Student: How can a helical minibinder grip a patch of strands and loops that mixes greasy side chains, charged ones and bare glycines? The target is a GCN5-related N-acetyltransferase from Aurantimonadaceae.

Target sequence: MRDELICAGDDDEELRTRRLALRTPTVADAPVIARHLSDYDVVSMLSRVPWPYEMEDAEDFLREIASRPENAIFAITLRETGDLIGICGLHRAQNGRAELGYWLAQDFWGAGYGTEAVQKLIDYGFEILKLGRIDVSCRVVNDASRHLIRKCGFAFVGPGMIESLASGRVASEHYMLDKCSWRSIRMWGR

Starting binder: MLSEETKKRFKVFDEWFEENPNFPPPYDDFYKSIKDYVSKRLNIDDDEFREYMKEYMYYVEENK

Tutor: It has to repay the cost of displacing water, by fitting nonpolar surfaces together and giving buried polar groups new partners. Every structure and outcome here is computed, not measured.

Student: What does D14→F + F30→P do to the starting binder?

Tutor: That candidate ranks lower. Neither design has a reliable placement on the target, so contacts cannot explain it. Proline may disrupt the binder's second helix, but its effect cannot be separated from the substitution in the first helix.

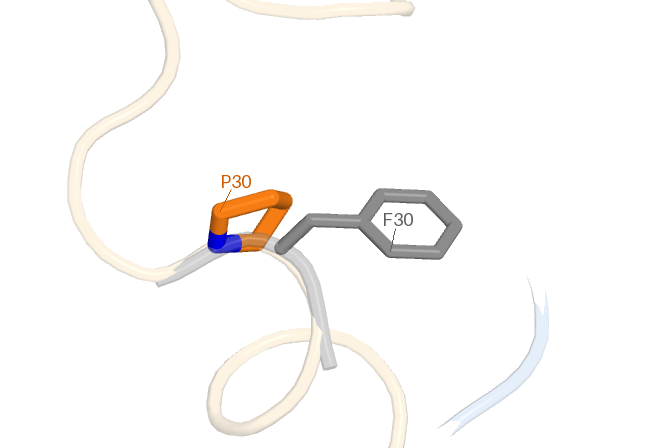
F30→P, with the old binder laid onto the new pose and no target residue near enough to draw; close-ups show old side chains in gray, new ones in orange and target residues in blue. These views use one predicted model apiece and draw its polar contacts as dashes; the discussion ignores those that don't recur across predictions.

Student: And K54→G, in the third helix?

Tutor: Predicted affinity rises, making this the current lead. The binder now has a credible placement, although G54 makes no consistent target contact. Removing a long, charged side chain may let the helix approach more closely.

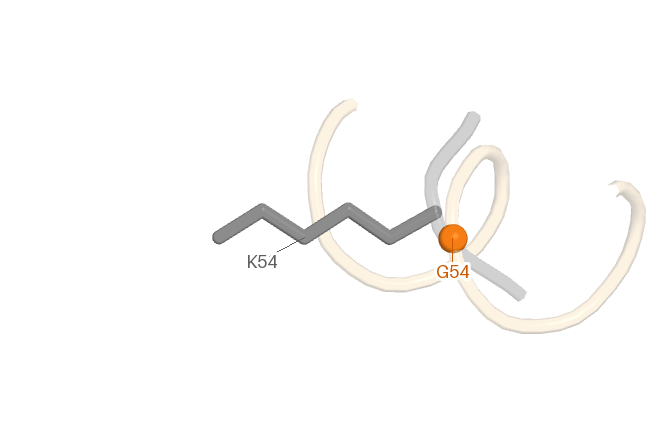
K54→G, with no target residue near enough to draw.

Student: With G54 in place, what about Y56→I + V60→S?

Tutor: The candidate is far less likely to bind, by the model. Both original third-helix residues rest against target M161, and Y56 also hydrogen-bonds to target R169. With smaller replacements, the placement becomes uncertain. Lost cover over the methionine is a plausible cause, though either substitution could be responsible.

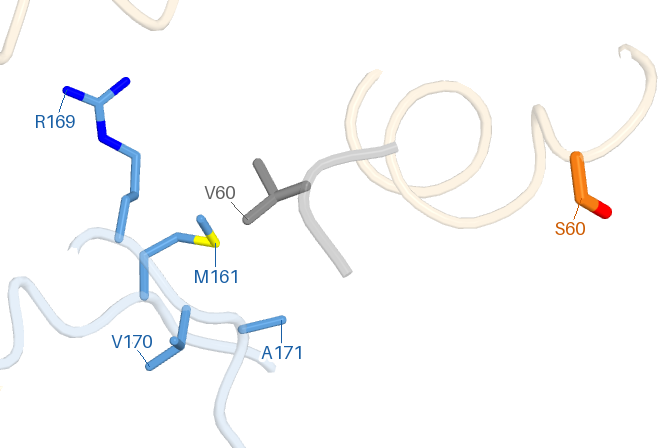
V60→S, with the variant laid onto the earlier pose, beside target M161, R169, V170 and A171.

Student: How does Y27→N + Y31→I fare in the second helix?

Tutor: It ranks far lower. Binder Y27 lies against target V157, G158, P159 and H174 and hydrogen-bonds to the P159 backbone, while binder Y31 touches the same proline. Without these rings, no dependable pose emerges. Aromatic faces often pair well with proline, which may be what the two replacements give up.

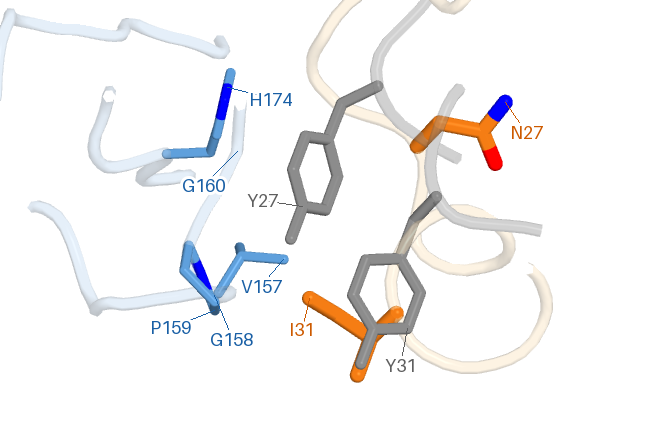
Y27→N + Y31→I beside target V157 through G160 and H174.

Student: What happens with E61→D?

Tutor: Predicted affinity falls. From the third helix, E61 forms a salt bridge with target R139, touches V140 and A171, and hydrogen-bonds to the A171 backbone. The aspartate candidate cannot be placed reliably. It keeps the charge but is one carbon shorter, so reach probably matters.

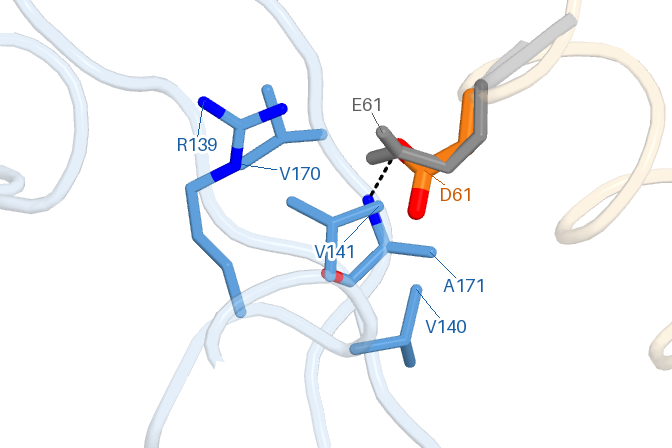
E61→D beside target R139, V140, V141, V170 and A171.

Student: And F17→L, in the first helix?

Tutor: This is predicted to diminish binding sharply. F17 leans on target M161 and R169, whereas the leucine candidate has no settled pose. Hydrophobicity alone seems insufficient, perhaps because a broad ring spans those flexible side chains better.

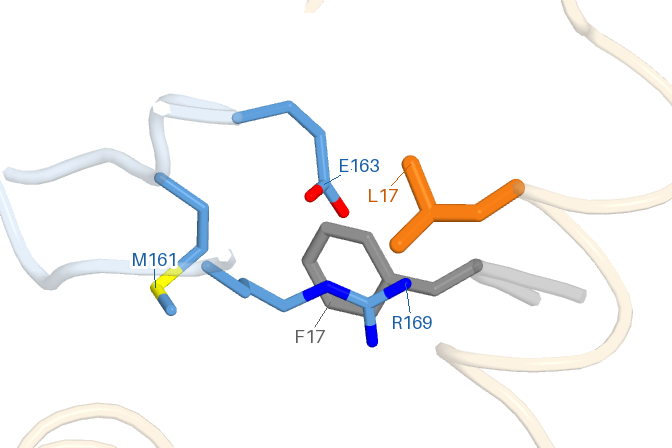
F17→L beside target M161, E163 and R169.

Student: What about K64→Y, at the binder's tail?

Tutor: It ranks lower. Lysine hydrogen-bonds to the backbone of target S167 and R169, and with tyrosine the binder's position is uncertain. A flexible, positive donor probably suits those backbone oxygens better than a rigid ring.

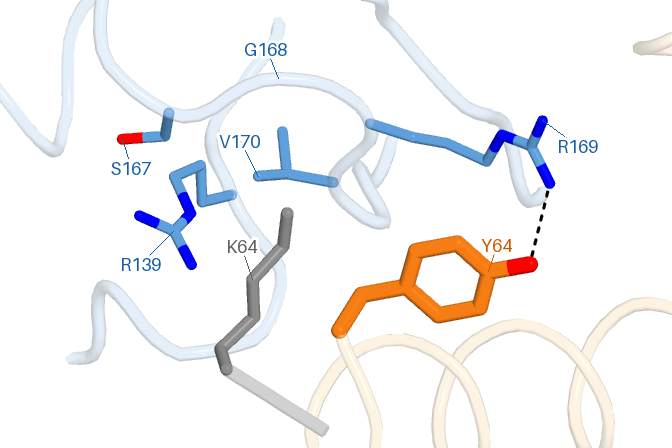
K64→Y beside target R139 and S167 through V170.

Student: How about V60→F + K64→R?

Tutor: The pair is predicted to boost binding and joins the current lead. F60 keeps valine's contact with target M161 and adds R169 and V170. R64 preserves the backbone hydrogen bonds and touches target V170, although it sits near the target's similarly charged R139.

Elsewhere, binder M57 gains target G160, and binder Y58 gains target V140. Target R169 loses its salt bridge to binder D14 and its contact with F17, while binder Y56 leaves target M161. Broader packing may outweigh those losses, but neither substitution earns the credit alone.

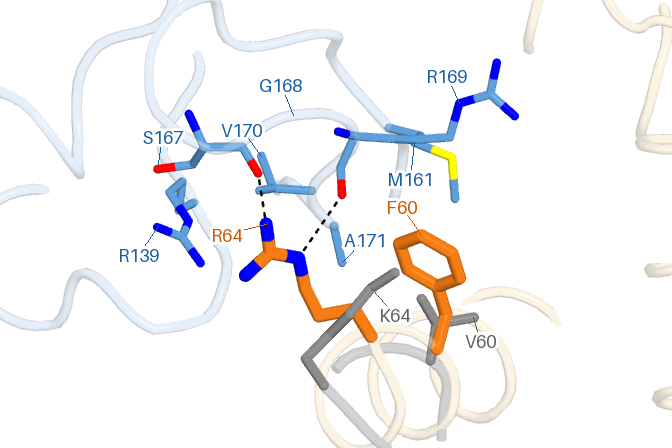
V60→F + K64→R, with the old binder laid onto the new pose, beside target R139, M161 and S167 through A171.

Student: What does F23→Q do?

Tutor: Predicted affinity falls steeply. From a binder loop, F23 covers target M161, I162 and E163, while glutamine leaves the complex without a trustworthy arrangement. A polar amide is probably a poor substitute for that broad nonpolar face.

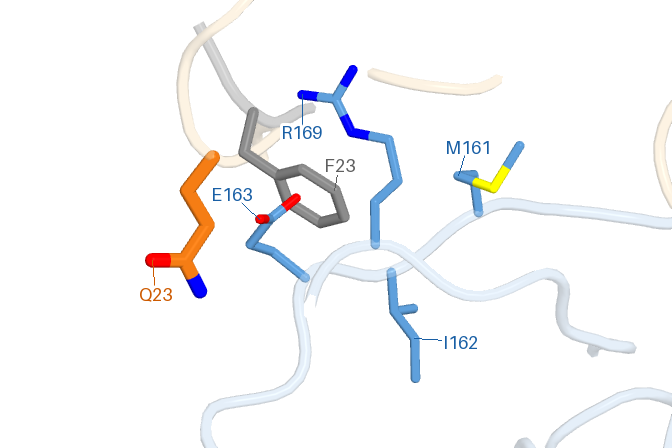
F23→Q beside target M161, I162, E163 and R169.

Student: And R50→F + M57→A, both in the third helix?

Tutor: This candidate ranks far higher and becomes the current lead. R50 touches target F156 and hydrogen-bonds to the V157 backbone, whereas F50 lies along the whole stretch from F156 to P159. A57 only grazes target G160, M161 and A171, where methionine makes fuller contact.

Binder F17 regains target R169 and binder M53 reaches target G160, while binder F60 loses target V170. The new ring plausibly fits the strand surface, and alanine may make room, but their contributions are not separated.

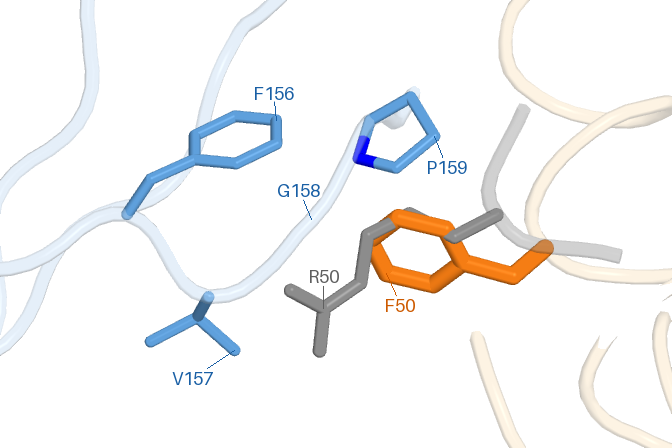
R50→F beside target F156, V157, G158 and P159.

Student: What follows from F50→Y?

Tutor: By the model, binding becomes much less likely. Tyrosine still meets target F156, G158 and P159 but loses V157, and binder Y27 stops packing against target G158. The only addition is a hydroxyl, which may be awkward to fit or bury here.

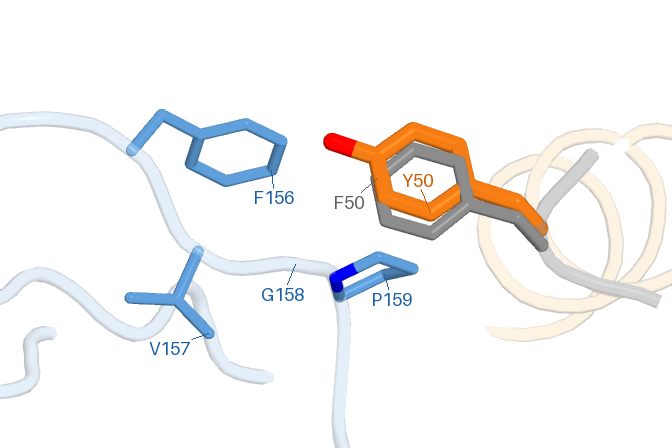
F50→Y beside target F156 through P159.

Student: And G54→S?

Tutor: It ranks far lower. Either residue merely brushes target P159, and binder F13 and F60 even gain contacts with target M161 and V170, respectively. The contacts do not explain the drop, though glycine outranking both lysine and serine suggests limited room.

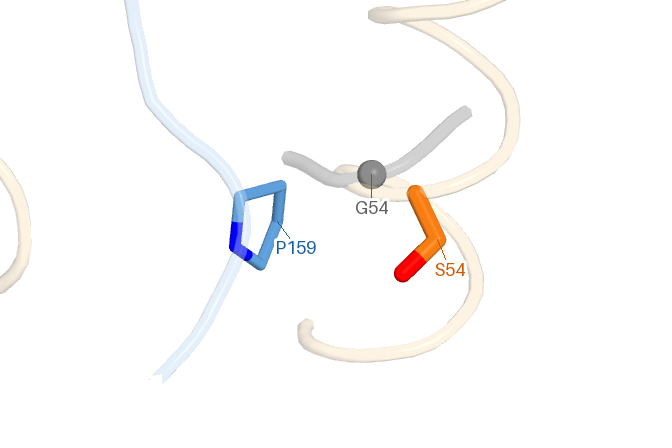
G54→S beside target P159.

Student: What about P25→M, in the loop before the second helix?

Tutor: Predicted affinity rises, and the current lead takes on M25. Neither residue holds a steady contact with the target. Binder P24 gains target E163 and binder R64 gains target V170, while binder Y27 loses packing against target V157 and G158. The benefit may be indirect, through a change in loop shape.

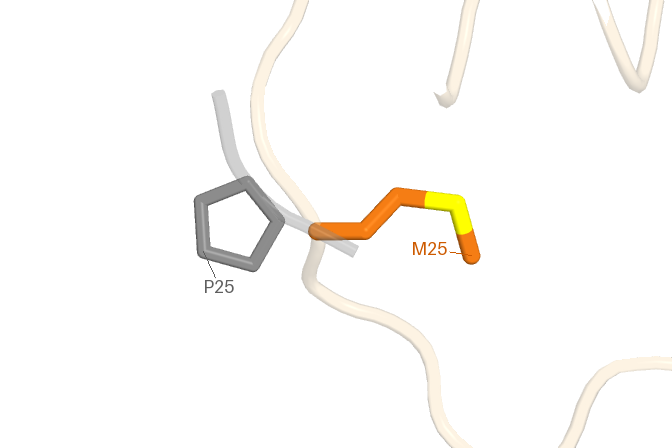
P25→M, with no target residue near enough to draw.

Student: How does Y27→Q + F50→K compare?

Tutor: It is predicted to diminish binding greatly. Q27 keeps target H174 and the hydrogen bond to P159, but loses the packing on that proline and the hydrogen bond to G158. K50 trades the ring's broad contact for a hydrogen bond to the target's V157 backbone.

Binder F13, F23 and Y56 gain contacts, while R64 loses target V170. Taken together, the pair suggests that polar links cannot replace aromatic cover of this strand.

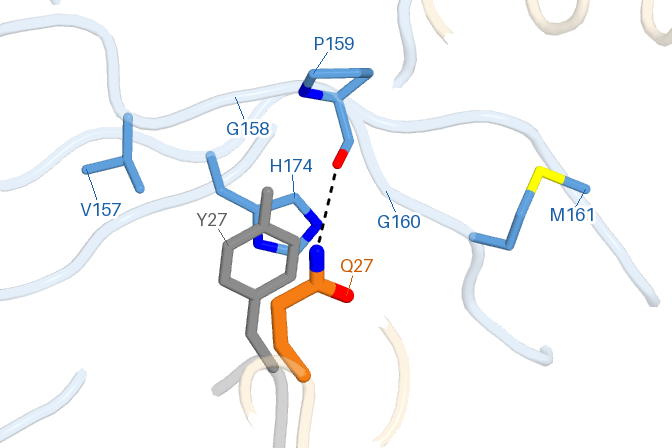
Y27→Q beside target V157 through M161 and H174.

Student: What about F17→G + R64→W?

Tutor: That candidate ranks far lower, and it sits differently on the target. G17 only skims target M161 and A171, where F17 presses on M161 and R169. W64 has no lasting contact to replace arginine's backbone hydrogen bonds. Either loss could shift the binder, and glycine may also loosen the first helix.

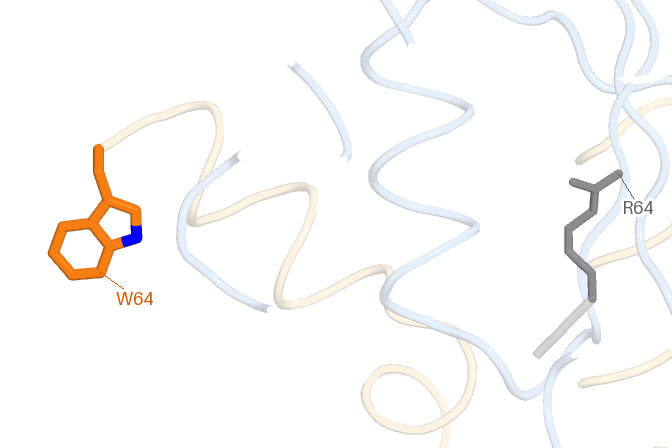
R64→W, with the old binder laid onto the new pose and no target residue near enough to draw.

Student: And R64→Y alone?

Tutor: Predicted affinity falls a long way. Arginine's hydrogen bonds to target S167 and R169 and its contact with V170 disappear, and tyrosine finds no stable partner. Removing the like charge near target R139 apparently cannot compensate.

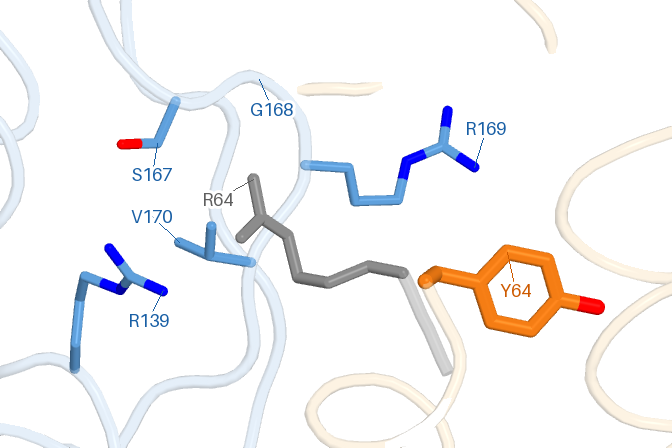
R64→Y beside target R139 and S167 through V170.

Student: What does Y31→W + F50→K give?

Tutor: A candidate far less likely to bind, by the model. W31 settles against target G158 and P159, where Y31 hardly reaches the proline, but K50 keeps no steady hold on the strand. Binder F13, Y56 and F60 gain packing, while M53 and R64 lose some. Losing F50 fits the earlier pattern, although tryptophan could also contribute.

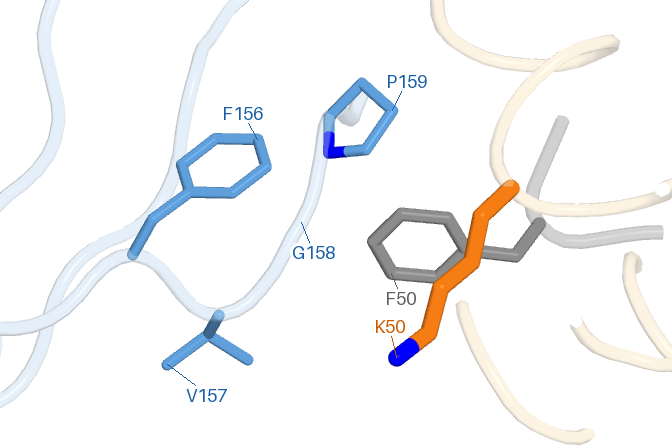
F50→K beside target F156 through P159.

Student: And F30→Y, in the second helix?

Tutor: It ranks much lower. F30 rests on target G160 and M161. Tyrosine keeps G160 but exchanges packing on M161 for a hydrogen bond to its backbone, and binder R64 loses target V170. The new bond may not repay the lost packing and the cost of stripping water from the hydroxyl.

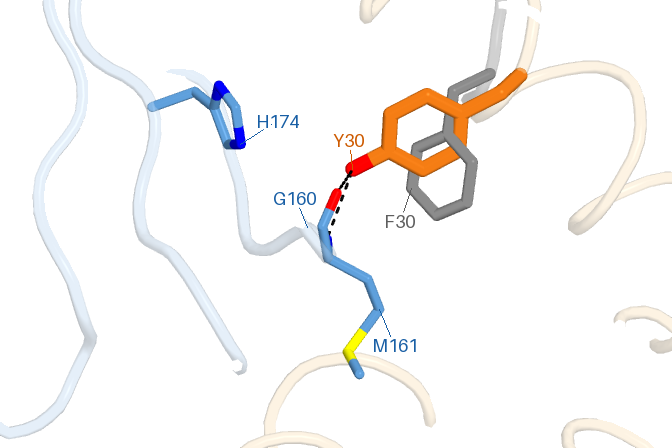
F30→Y beside target G160, M161 and H174.

Student: Which design comes out best overall?

Tutor: The one carrying P25→M + R50→F + K54→G + M57→A + V60→F + K64→R. It ranks far higher than the start and has a confidently predicted interface.

Final binder: MLSEETKKRFKVFDEWFEENPNFPMPYDDFYKSIKDYVSKRLNIDDDEFFEYMGEYAYYFEENR

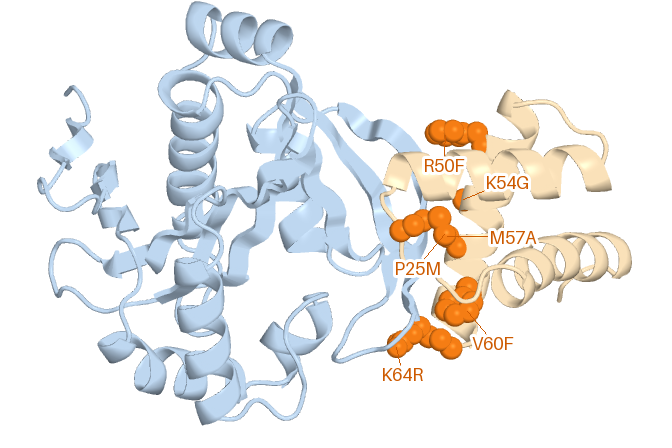
The whole final complex, with the target pale blue, the binder pale orange and side chains that differ from the start as orange spheres.

Student: So what does this target want from a binder?

Tutor: The predictions favor broad, largely aromatic cover of the target stretch from F156 to I162, whose glycines probably let rings lie close to the backbone. Binder F50 and Y27 cover the area around target P159, with Y27 also bonding to the backbone. Binder F17, F23, F30, M53 and F60 gather around target M161.

For polar contacts, they favor reach: glutamate at binder position 61 for target R139 and the A171 backbone, and a long, positive donor at 64 for the target's S167 and R169 backbone. Binder D28 also pairs with target R97, though no substitution tests it. Glycine is preferred at binder position 54 and methionine at 25, apparently for indirect reasons, while A57, F60 and R64 each enter only as part of a pair.

The predictions argue against replacing the binder's contacting rings with smaller or more polar side chains, shortening E61, or putting an aromatic residue at 64. At binder positions 30 and 50, they favor plain phenylalanine strongly over tyrosine, even where the hydroxyl finds a hydrogen bond.